# Nanobody design against bacterial nitric oxide dioxygenase

Target, bacterial nitric oxide dioxygenase: MNDQQKRLVQTSFARIVPKSEYAAKVFYGRLFEIIPEVQPLFKSDLKTQGIKLFQVISFAVCSLDNMDELLPLLHDLGRRHVKYGTQDSHYAFVGESLIWTLEKVLKDDFTPEIRQAWLDVYSLMAAAMAEAASQEIT

Starting nanobody (VHH): QVQLQESGGGLVQPGGSLRLSCAASGSGFIILMVGWYRQVPGKERELVATINRHDTTVFADSARGRFTISRGNAKNTVYLQMNNLKPEDTAVYYCWSVILDPDQFVTWGQGTQVTVSS

Predicted complex (target, then binder):
């Protein structure tokens, strides 16, 4: 990611943070709509899951310039998702739900440039998580 | 739980300066990001500035070049230095933070009034 993309993600995320509870509801609503078979994997209530979701996203956004700090978290998260029964195909649906959520929360502020920057961040996160998950399965 | 307390608001003439403080208190938390929003009555809250745990800052266009944001090391305190204030900067300024905590993600302060008038 170039510096402009990092700035776009960080700026747009700062606008999402005050709406994080709503954003989490939109995210899980969309996720369960497009891939309902993952719903049983979410044993905790959605408020608790929303907190965890936004903490991970926040850590990633804050660490875009410090990948050495970010990667251990993503690797740990990927390993834990294998234990929950997550498959590699699920990451594509998670990414789709994330982008849907950003569009709904940011509305007219969700420009094509911001969309692409978030796709790049998510691709980086998903790749790191999937790498750790494949090591766990070996 | 983390609690935030703003201070430093008040009345100032156009062209003047104010320094807002946001002090975090509580235990067992890690702060990822602290920021400032402002709200004019009847309008939505507007982002002003943020600073993250790595000292990366973000500014709204209306604040860029006039405002700075910094962290005090000893007191879990973040400062918003506002220079060359204009009447359109009149608002309630809210501190907020993003926290790593099992039960809390975002918390808000109570707000402090900034009034810019002659």
């Amino acid at each position: 990611m170039n510096d402009q993309q990092k700035r776009l993600v960080q700026t747009s995320f700062a606008r999402i943070v005050p709406k994080s509870e709503y954003a989490a509801k939109v995210f899980y609503g969309r996720l369960f709509e497009i891939i309902p078979e993952v719903q049983p994997l979410f044993k905790s209530d959605l408020k608790t899951q929303g907190i965890k979701l936004f903490q991970v996203i926040s850590f990633a956004v804050c660490s875009l310039d410090n990948m050495d700090e970010l990667l251990p978290l993503l690797h740990d998260l990927g390993r834990r998702h294998v234990k929950y029964g997550t498959q590699d195909s699920h990451y594509a649906f998670v990414g789709e739900s994330l982008i849907w959520t950003l569009e709904k929360v940011l509305k007219d502020d969700f420009t094509p440039e911001i969309r692409q920057a978030w796709l790049d961040v998510y691709s980086l996160m998903a790749a790191a998580m999937a790498e750790a998950a494949s090591q766990e399965i070996t | 739980q983390v609690q935030l307390q703003e201070s430093g608001g008040g009345l100032v003439q156009p062209g003047g300066s104010l320094r807002l403080s946001c002090a975090a208190s509580g235990s067992g938390f890690i702060i990822l990001m602290v920021g400032w929003y402002r709200q004019v009555p009847g309008k939505e809250r507007e982002l002003v500035a943020t600073i993250n745990r790595h000292d990366t800052t973000v500014f709204a266009d209306s604040a860029r070049g006039r405002f700075t944001i910094s962290r005090g090391n000893a007191k879990n305190t973040v400062y918003l230095q506002m220079n060359n204030l204009k009447p359109e900067d009149t608002a309630v300024y809210y501190c907020w933070s993003v926290i790593l905590d099992p039960d809390q993600f975002v918390t808000w302060g109570q707000g402090t009034q900034v009034t810019v008038s002659s």

The site is a mostly helical surface. The binder's CDR1 meets target Phe13, Ser58, Phe59 and Cys62, while CDR2 reaches target Gln10, Thr11, Cys62, Asn66 and Glu69. CDR3 lies along target Val17, Ser20, Phe54 and Gln55, and the framework covers target Ala14 and Pro18.

All structures and binding effects here are inferred by computation, not observed. Numbering is sequential along each chain rather than by an antibody scheme. Edits are always in the binder, and each mutant is made from and compared with the best design so far.

## 1. Asn52Trp

After Asn52Trp, predicted binding deteriorates. In CDR2, Asn52 rests against target Cys62. The indole keeps that contact and adds target Gln10, Phe13 and Val61, but binder Val58 loses Gln10. Tryptophan may be too bulky to fit without disturbing its neighbours.

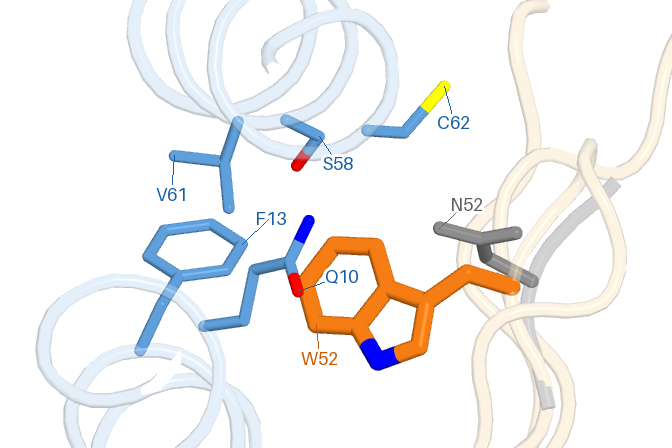
Asn52Trp near target Gln10, Phe13, Val61 and Cys62, with the old side chain gray, the new one orange and target residues blue. These views use one predicted model apiece and draw its polar contacts as dashes; only those that persist from model to model count as bonds in the text.

## 2. Ile99Leu + Leu100Ile + Asp101Ser

Ile99Leu + Leu100Ile + Asp101Ser gives an equivalent binder in the model. All three CDR3 positions face target Gln55. Position 99 loses its backbone hydrogen bond and position 100 loosens its packing, while Ser101 retains the backbone bond that aspartate made. The edits are not kept.

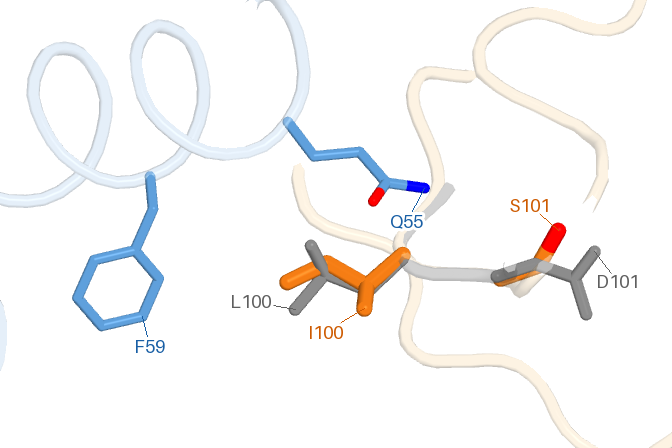
Asp101Ser and Leu100Ile beside target Gln55 and Phe59.

## 3. Val58Ile + Asp103Asn

The Val58Ile + Asp103Asn mutant is predicted to bind about as strongly as the start. In CDR2, isoleucine covers target Gln10 and Thr11 just as valine does. CDR3 position 103 only grazes target Ile51, charged or not. Neither conservative edit is kept.

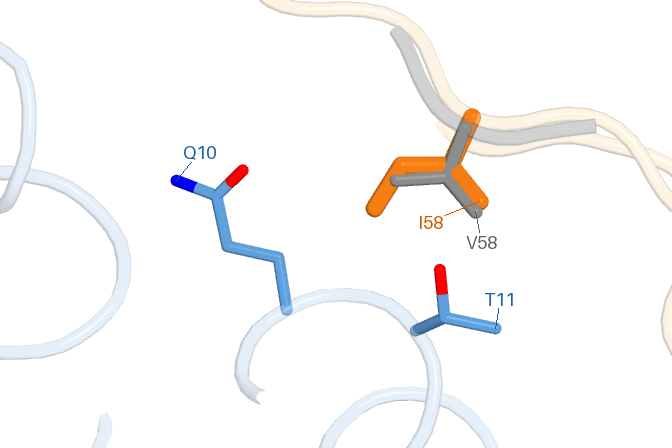
Val58Ile against target Gln10 and Thr11.

## 4. Leu32Tyr + Val58Ala + Asp101Glu

Following Leu32Tyr + Val58Ala + Asp101Glu, the binder is predicted to bind more weakly. The original residues meet target Ser58 and Phe59 (Leu32, in CDR1), Gln10 and Thr11 (Val58), and Gln55 (Asp101). The mutant cannot be placed reliably on the target, so no contact can be blamed.

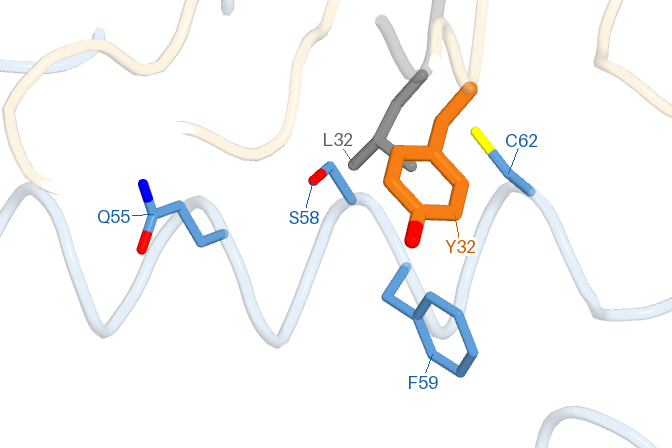
Leu32Tyr near target Gln55, Ser58, Phe59 and Cys62.

## 5. Arg53Met

With Arg53Met, the binder is expected to bind as before. CDR2 gives up a salt bridge to target Glu69, and methionine merely brushes Phe59, Cys62 and Glu69. The bridge seems dispensable, perhaps because water competes for both charges. The starting design stays.

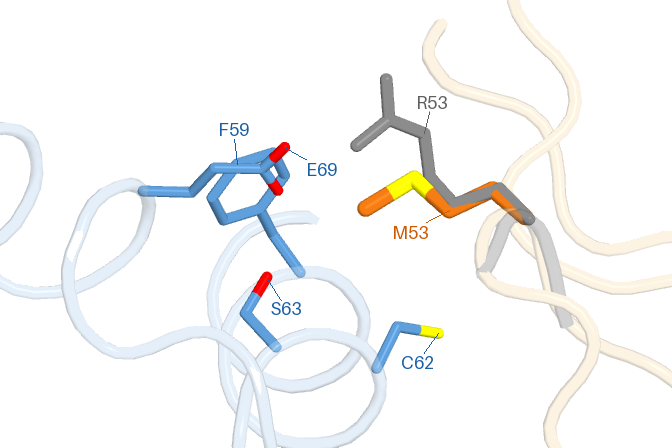
Arg53Met among target Phe59, Cys62, Ser63 and Glu69.

## 6. Met33Ile + Val98Ala

Met33Ile + Val98Ala reinforces the modelled interaction. In CDR1, Ile33 keeps methionine's contacts with target Phe13 and Cys62 using a less flexible side chain. In CDR3, the smaller Ala98 draws back from target Val17, which binder Phe105 now reaches. Either tighter fit or extra room could be responsible. This becomes the best design so far.

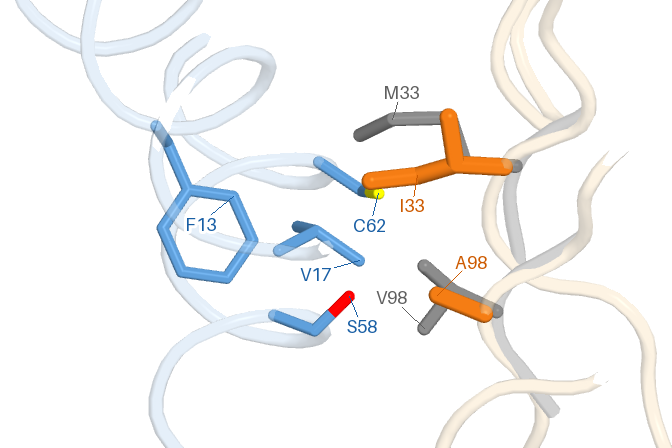
Met33Ile and Val98Ala with target Phe13, Val17, Ser58 and Cys62.

## 7. Val106Leu

Predicted binding improves after Val106Leu. Valine at this CDR3 position touches target Val17, and the longer leucine spans both Val17 and Pro18, plausibly burying more of this nonpolar patch. Binder Phe105 also gains target Ile51, although binder Leu32 loses Phe59. The edit is carried forward.

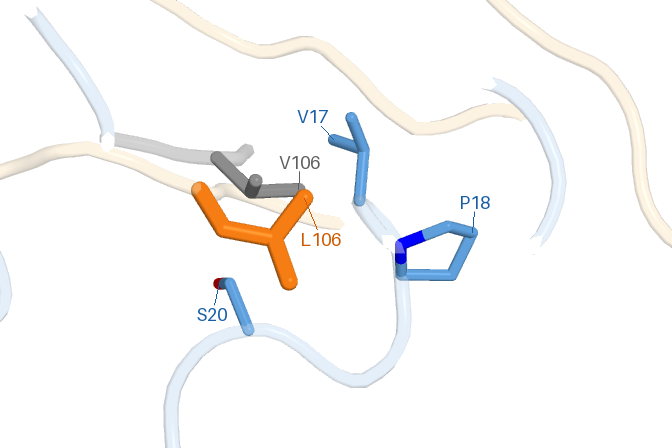
Val106Leu beside target Val17, Pro18 and Ser20.

## 8. Ile30Arg + Asp101Ser

Relative to the best design so far, Ile30Arg + Asp101Ser is predicted to bind equally well. In CDR1, Ile30 has no lasting contact, and arginine just skims target Phe59. Binder positions 101 and 104 lose their backbone bonds to target Gln55, while framework Tyr37 gains packing with target Ala14 and Val17, possibly compensating. Neither edit is adopted.

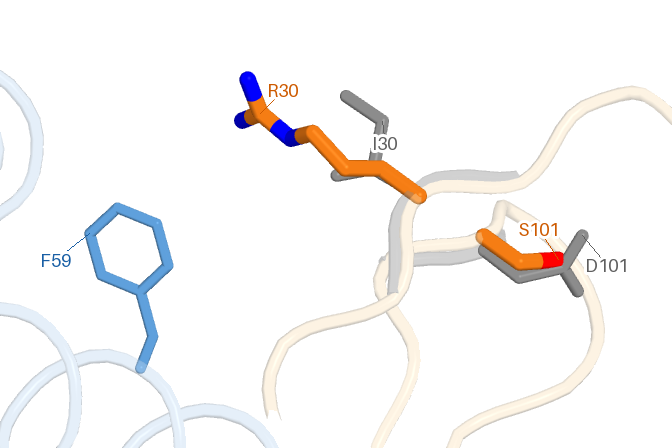
Asp101Ser and Ile30Arg with target Phe59, the old binder overlaid on the new pose.

## 9. Arg53Ile + Val58Ile + Ile99Tyr

The Arg53Ile + Val58Ile + Ile99Tyr mutant is predicted to bind less strongly. Ile53 loses the salt bridge and hardly reaches target Cys62. Position 58 trades target Ala14 for Gln10, and Tyr99 preserves the backbone bond to target Gln55. Losing the bridge was tolerated with methionine, so that alone is an unlikely explanation.

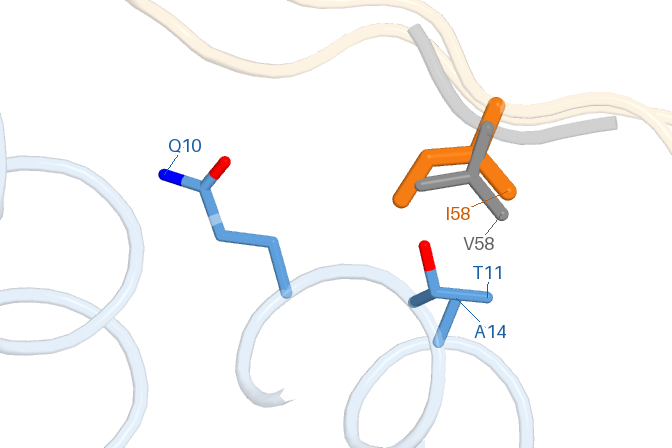
Val58Ile near target Gln10, Thr11 and Ala14.

## 10. Thr50Asp

Following Thr50Asp, computed binding is much weaker. In CDR2, Thr50 sits against target Ala14, and aspartate largely loses that contact. A carboxylate beside a methyl group has no partner to replace the water it sheds, which may account for the large penalty.

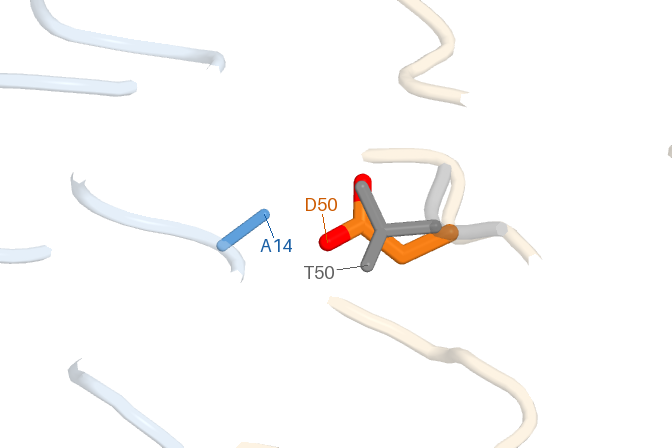
Thr50Asp beside target Ala14.

## 11. Thr50Ser + Thr56Ala + Leu106Val

With Thr50Ser + Thr56Ala + Leu106Val, the binder is expected to bind less readily. Serine lacks threonine's methyl and loosens its hold on target Ala14. CDR2 position 56 stays marginal to target Gln10, and Val106 gives up target Pro18. Undoing the helpful leucine probably contributes, but its share is not isolated.

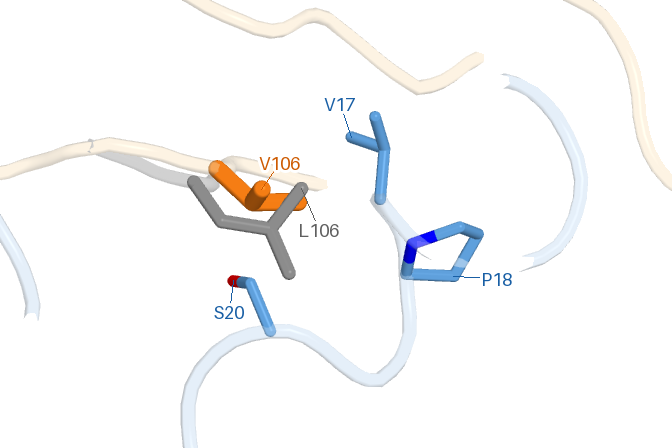
Leu106Val near target Val17, Pro18 and Ser20.

## 12. His54Asp + Val58Asp

His54Asp + Val58Asp severely undermines the modelled interaction. In CDR2, His54 lies against target Cys62 and Asn66 and hydrogen-bonds to Glu69. Aspartate keeps none of this and may be repelled by the glutamate. Asp58 retains target Thr11 but loses Ala14. The whole binder shifts, pulling its Ile33 off target Phe13.

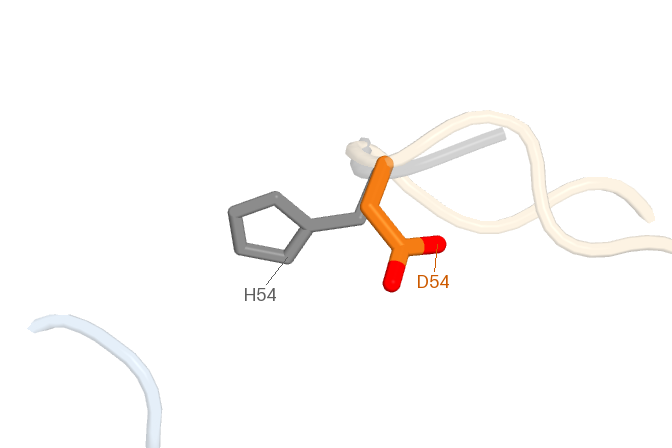
His54Asp with the old binder overlaid on the new pose, and no target residue near enough to draw.

## 13. Ile30Arg + Arg53Met + Phe105Tyr

After Ile30Arg + Arg53Met + Phe105Tyr, predicted binding improves. Arg30 lightly touches target Phe59 and Glu69, and Met53 replaces the salt bridge with packing against target Phe59 and Cys62. Tyr105 keeps the ring's contacts with target Val17, Ser20, Ile51, Phe54 and Gln55, and now hydrogen-bonds to Ser58.

The other two edits appeared in earlier neutral mutants, making the tyrosine hydroxyl a plausible contributor, though it is never tested alone. All three are carried forward.

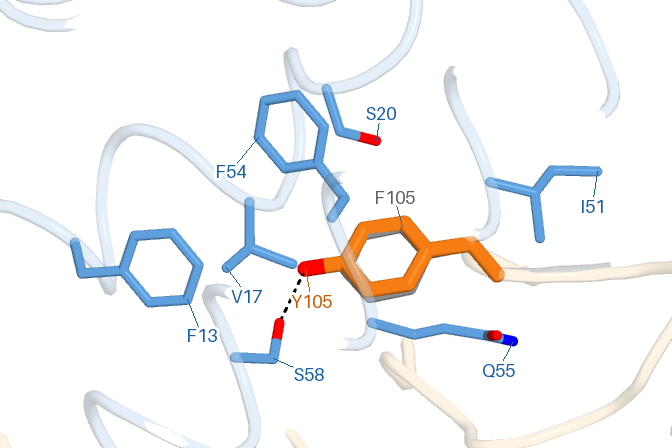
Phe105Tyr among target Val17, Ser20, Ile51, Phe54, Gln55 and Ser58.

## 14. Asn52Phe

Asn52Phe yields an equivalent binder by prediction. The ring keeps target Cys62 and adds Gln10 and Val61, while binder Val58 loses target Ala14 and framework Leu47 picks it up. Phenylalanine seems easier to accommodate than tryptophan but brings no net gain, so asparagine stays.

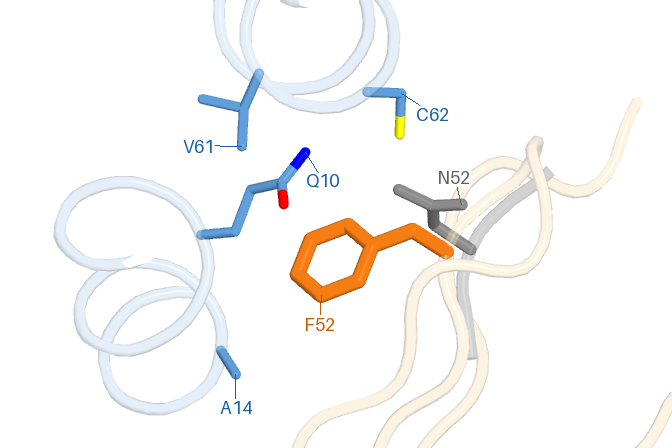
Asn52Phe near target Gln10, Ala14, Val61 and Cys62.

## 15. Arg30Tyr + Asp103Phe

The Arg30Tyr + Asp103Phe mutant is expected to bind less strongly. Tyr30 loses arginine's faint contacts with target Phe59 and Glu69, and Phe103 is as peripheral to target Ile51 as aspartate. Neither ring finds a surface to bury against, though such small contact changes do not clearly explain the decline.

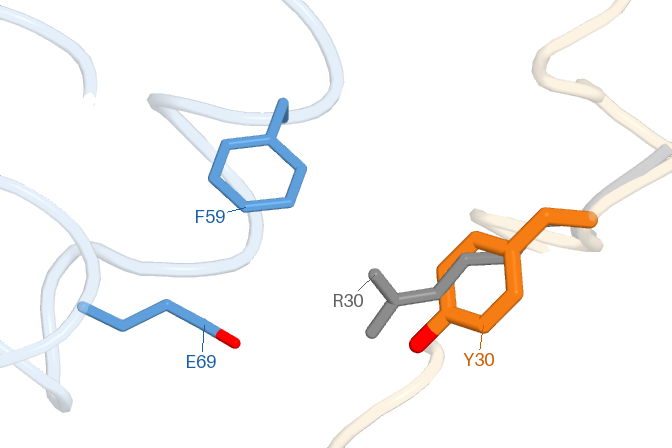
Arg30Tyr with target Phe59 and Glu69.

## 16. Asp103Gly

Following Asp103Gly, modelled binding is weaker. Only a glancing contact with target Ile51 disappears locally, but binder Asn52 and Met53 also lose target Cys62 as contacts rearrange elsewhere. Glycine may make CDR3 more flexible and alter how the binder sits.

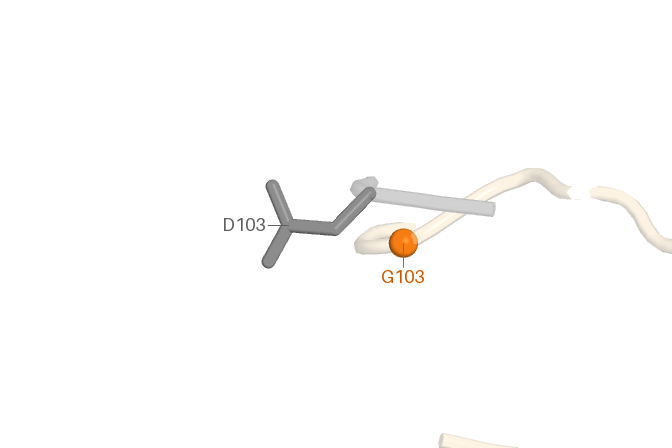
Asp103Gly with the old binder overlaid on the new pose, and no target residue within drawing range.

## 17. Asn52Phe + Ile99Leu

With Asn52Phe + Ile99Leu, the binder is expected to bind as before. Phe52 again extends from target Cys62 to Gln10 and Val61. Leu99 keeps the hydrogen bond to target Gln55, which uses the backbone and so need not depend on isoleucine. The edits are not kept.

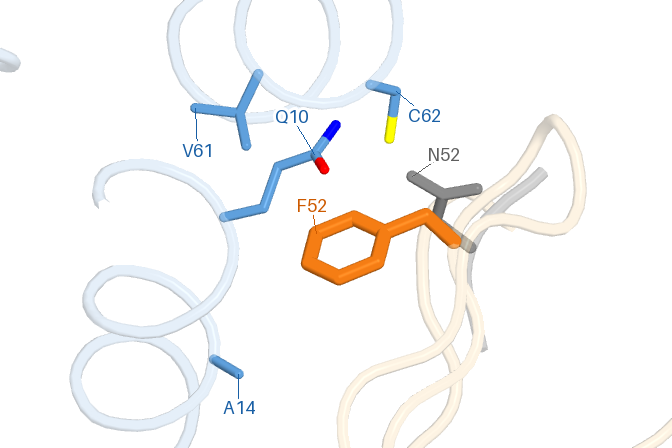
Asn52Phe beside target Gln10, Ala14, Val61 and Cys62.

## 18. Ile99Leu + Asp101Ser

Ile99Leu + Asp101Ser greatly undermines the computed interaction. Leu99 keeps its backbone bond to target Gln55, but binder positions 101 and 104 lose theirs, and binder Trp96 loses target Pro18. Mutant 8 tolerates the same Gln55 losses, and mutant 2 tolerates both edits, so the contacts do not fully explain this. The surrounding sequence appears to matter.

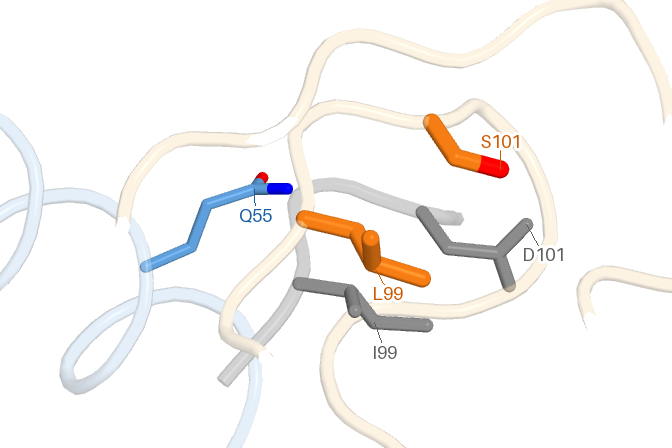
Asp101Ser and Ile99Leu beside target Gln55.

## The resulting design

Mutant 13 is the best overall, carrying Ile30Arg + Met33Ile + Arg53Met + Val98Ala + Phe105Tyr + Val106Leu. It is predicted to bind far better than the start, with a confidently modelled interface.

Final sequence: QVQLQESGGGLVQPGGSLRLSCAASGSGFRILIVGWYRQVPGKERELVATINMHDTTVFADSARGRFTISRGNAKNTVYLQMNNLKPEDTAVYYCWSAILDPDQYLTWGQGTQVTVSS

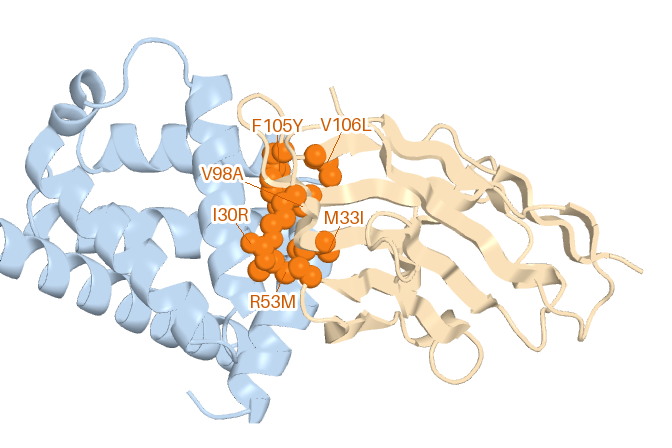
The final complex, with the target pale blue, the binder pale orange and side chains that differ from the start as orange spheres.

## What the target wants

The predictions favor well-fitted nonpolar contacts supported by hydrogen bonds. Binder Leu106, Trp96, Tyr37 and Trp108 cover the target's Val17 and Pro18 patch. Position 105 suits an aromatic ring between target Val17 and Phe54, with tyrosine also bonding to Ser58. Binder Ile33, introduced together with the small Ala98, meets target Phe13 and Cys62, and Met53 can replace a salt bridge with packing against Phe59 and Cys62.

The models also favor retaining binder Thr50 and Val58 over target Ala14, His54 at target Glu69, and the CDR3 backbone bonds from positions 99, 101 and 104 to target Gln55.

They disfavor aspartate at binder position 50 or at 54 and 58 together, tryptophan at 52, glycine at 103, and pairing Leu99 with Ser101 in the final design. Extra contacts alone do not ensure better predicted binding, and an edit tolerated in one combination needs checking in the next.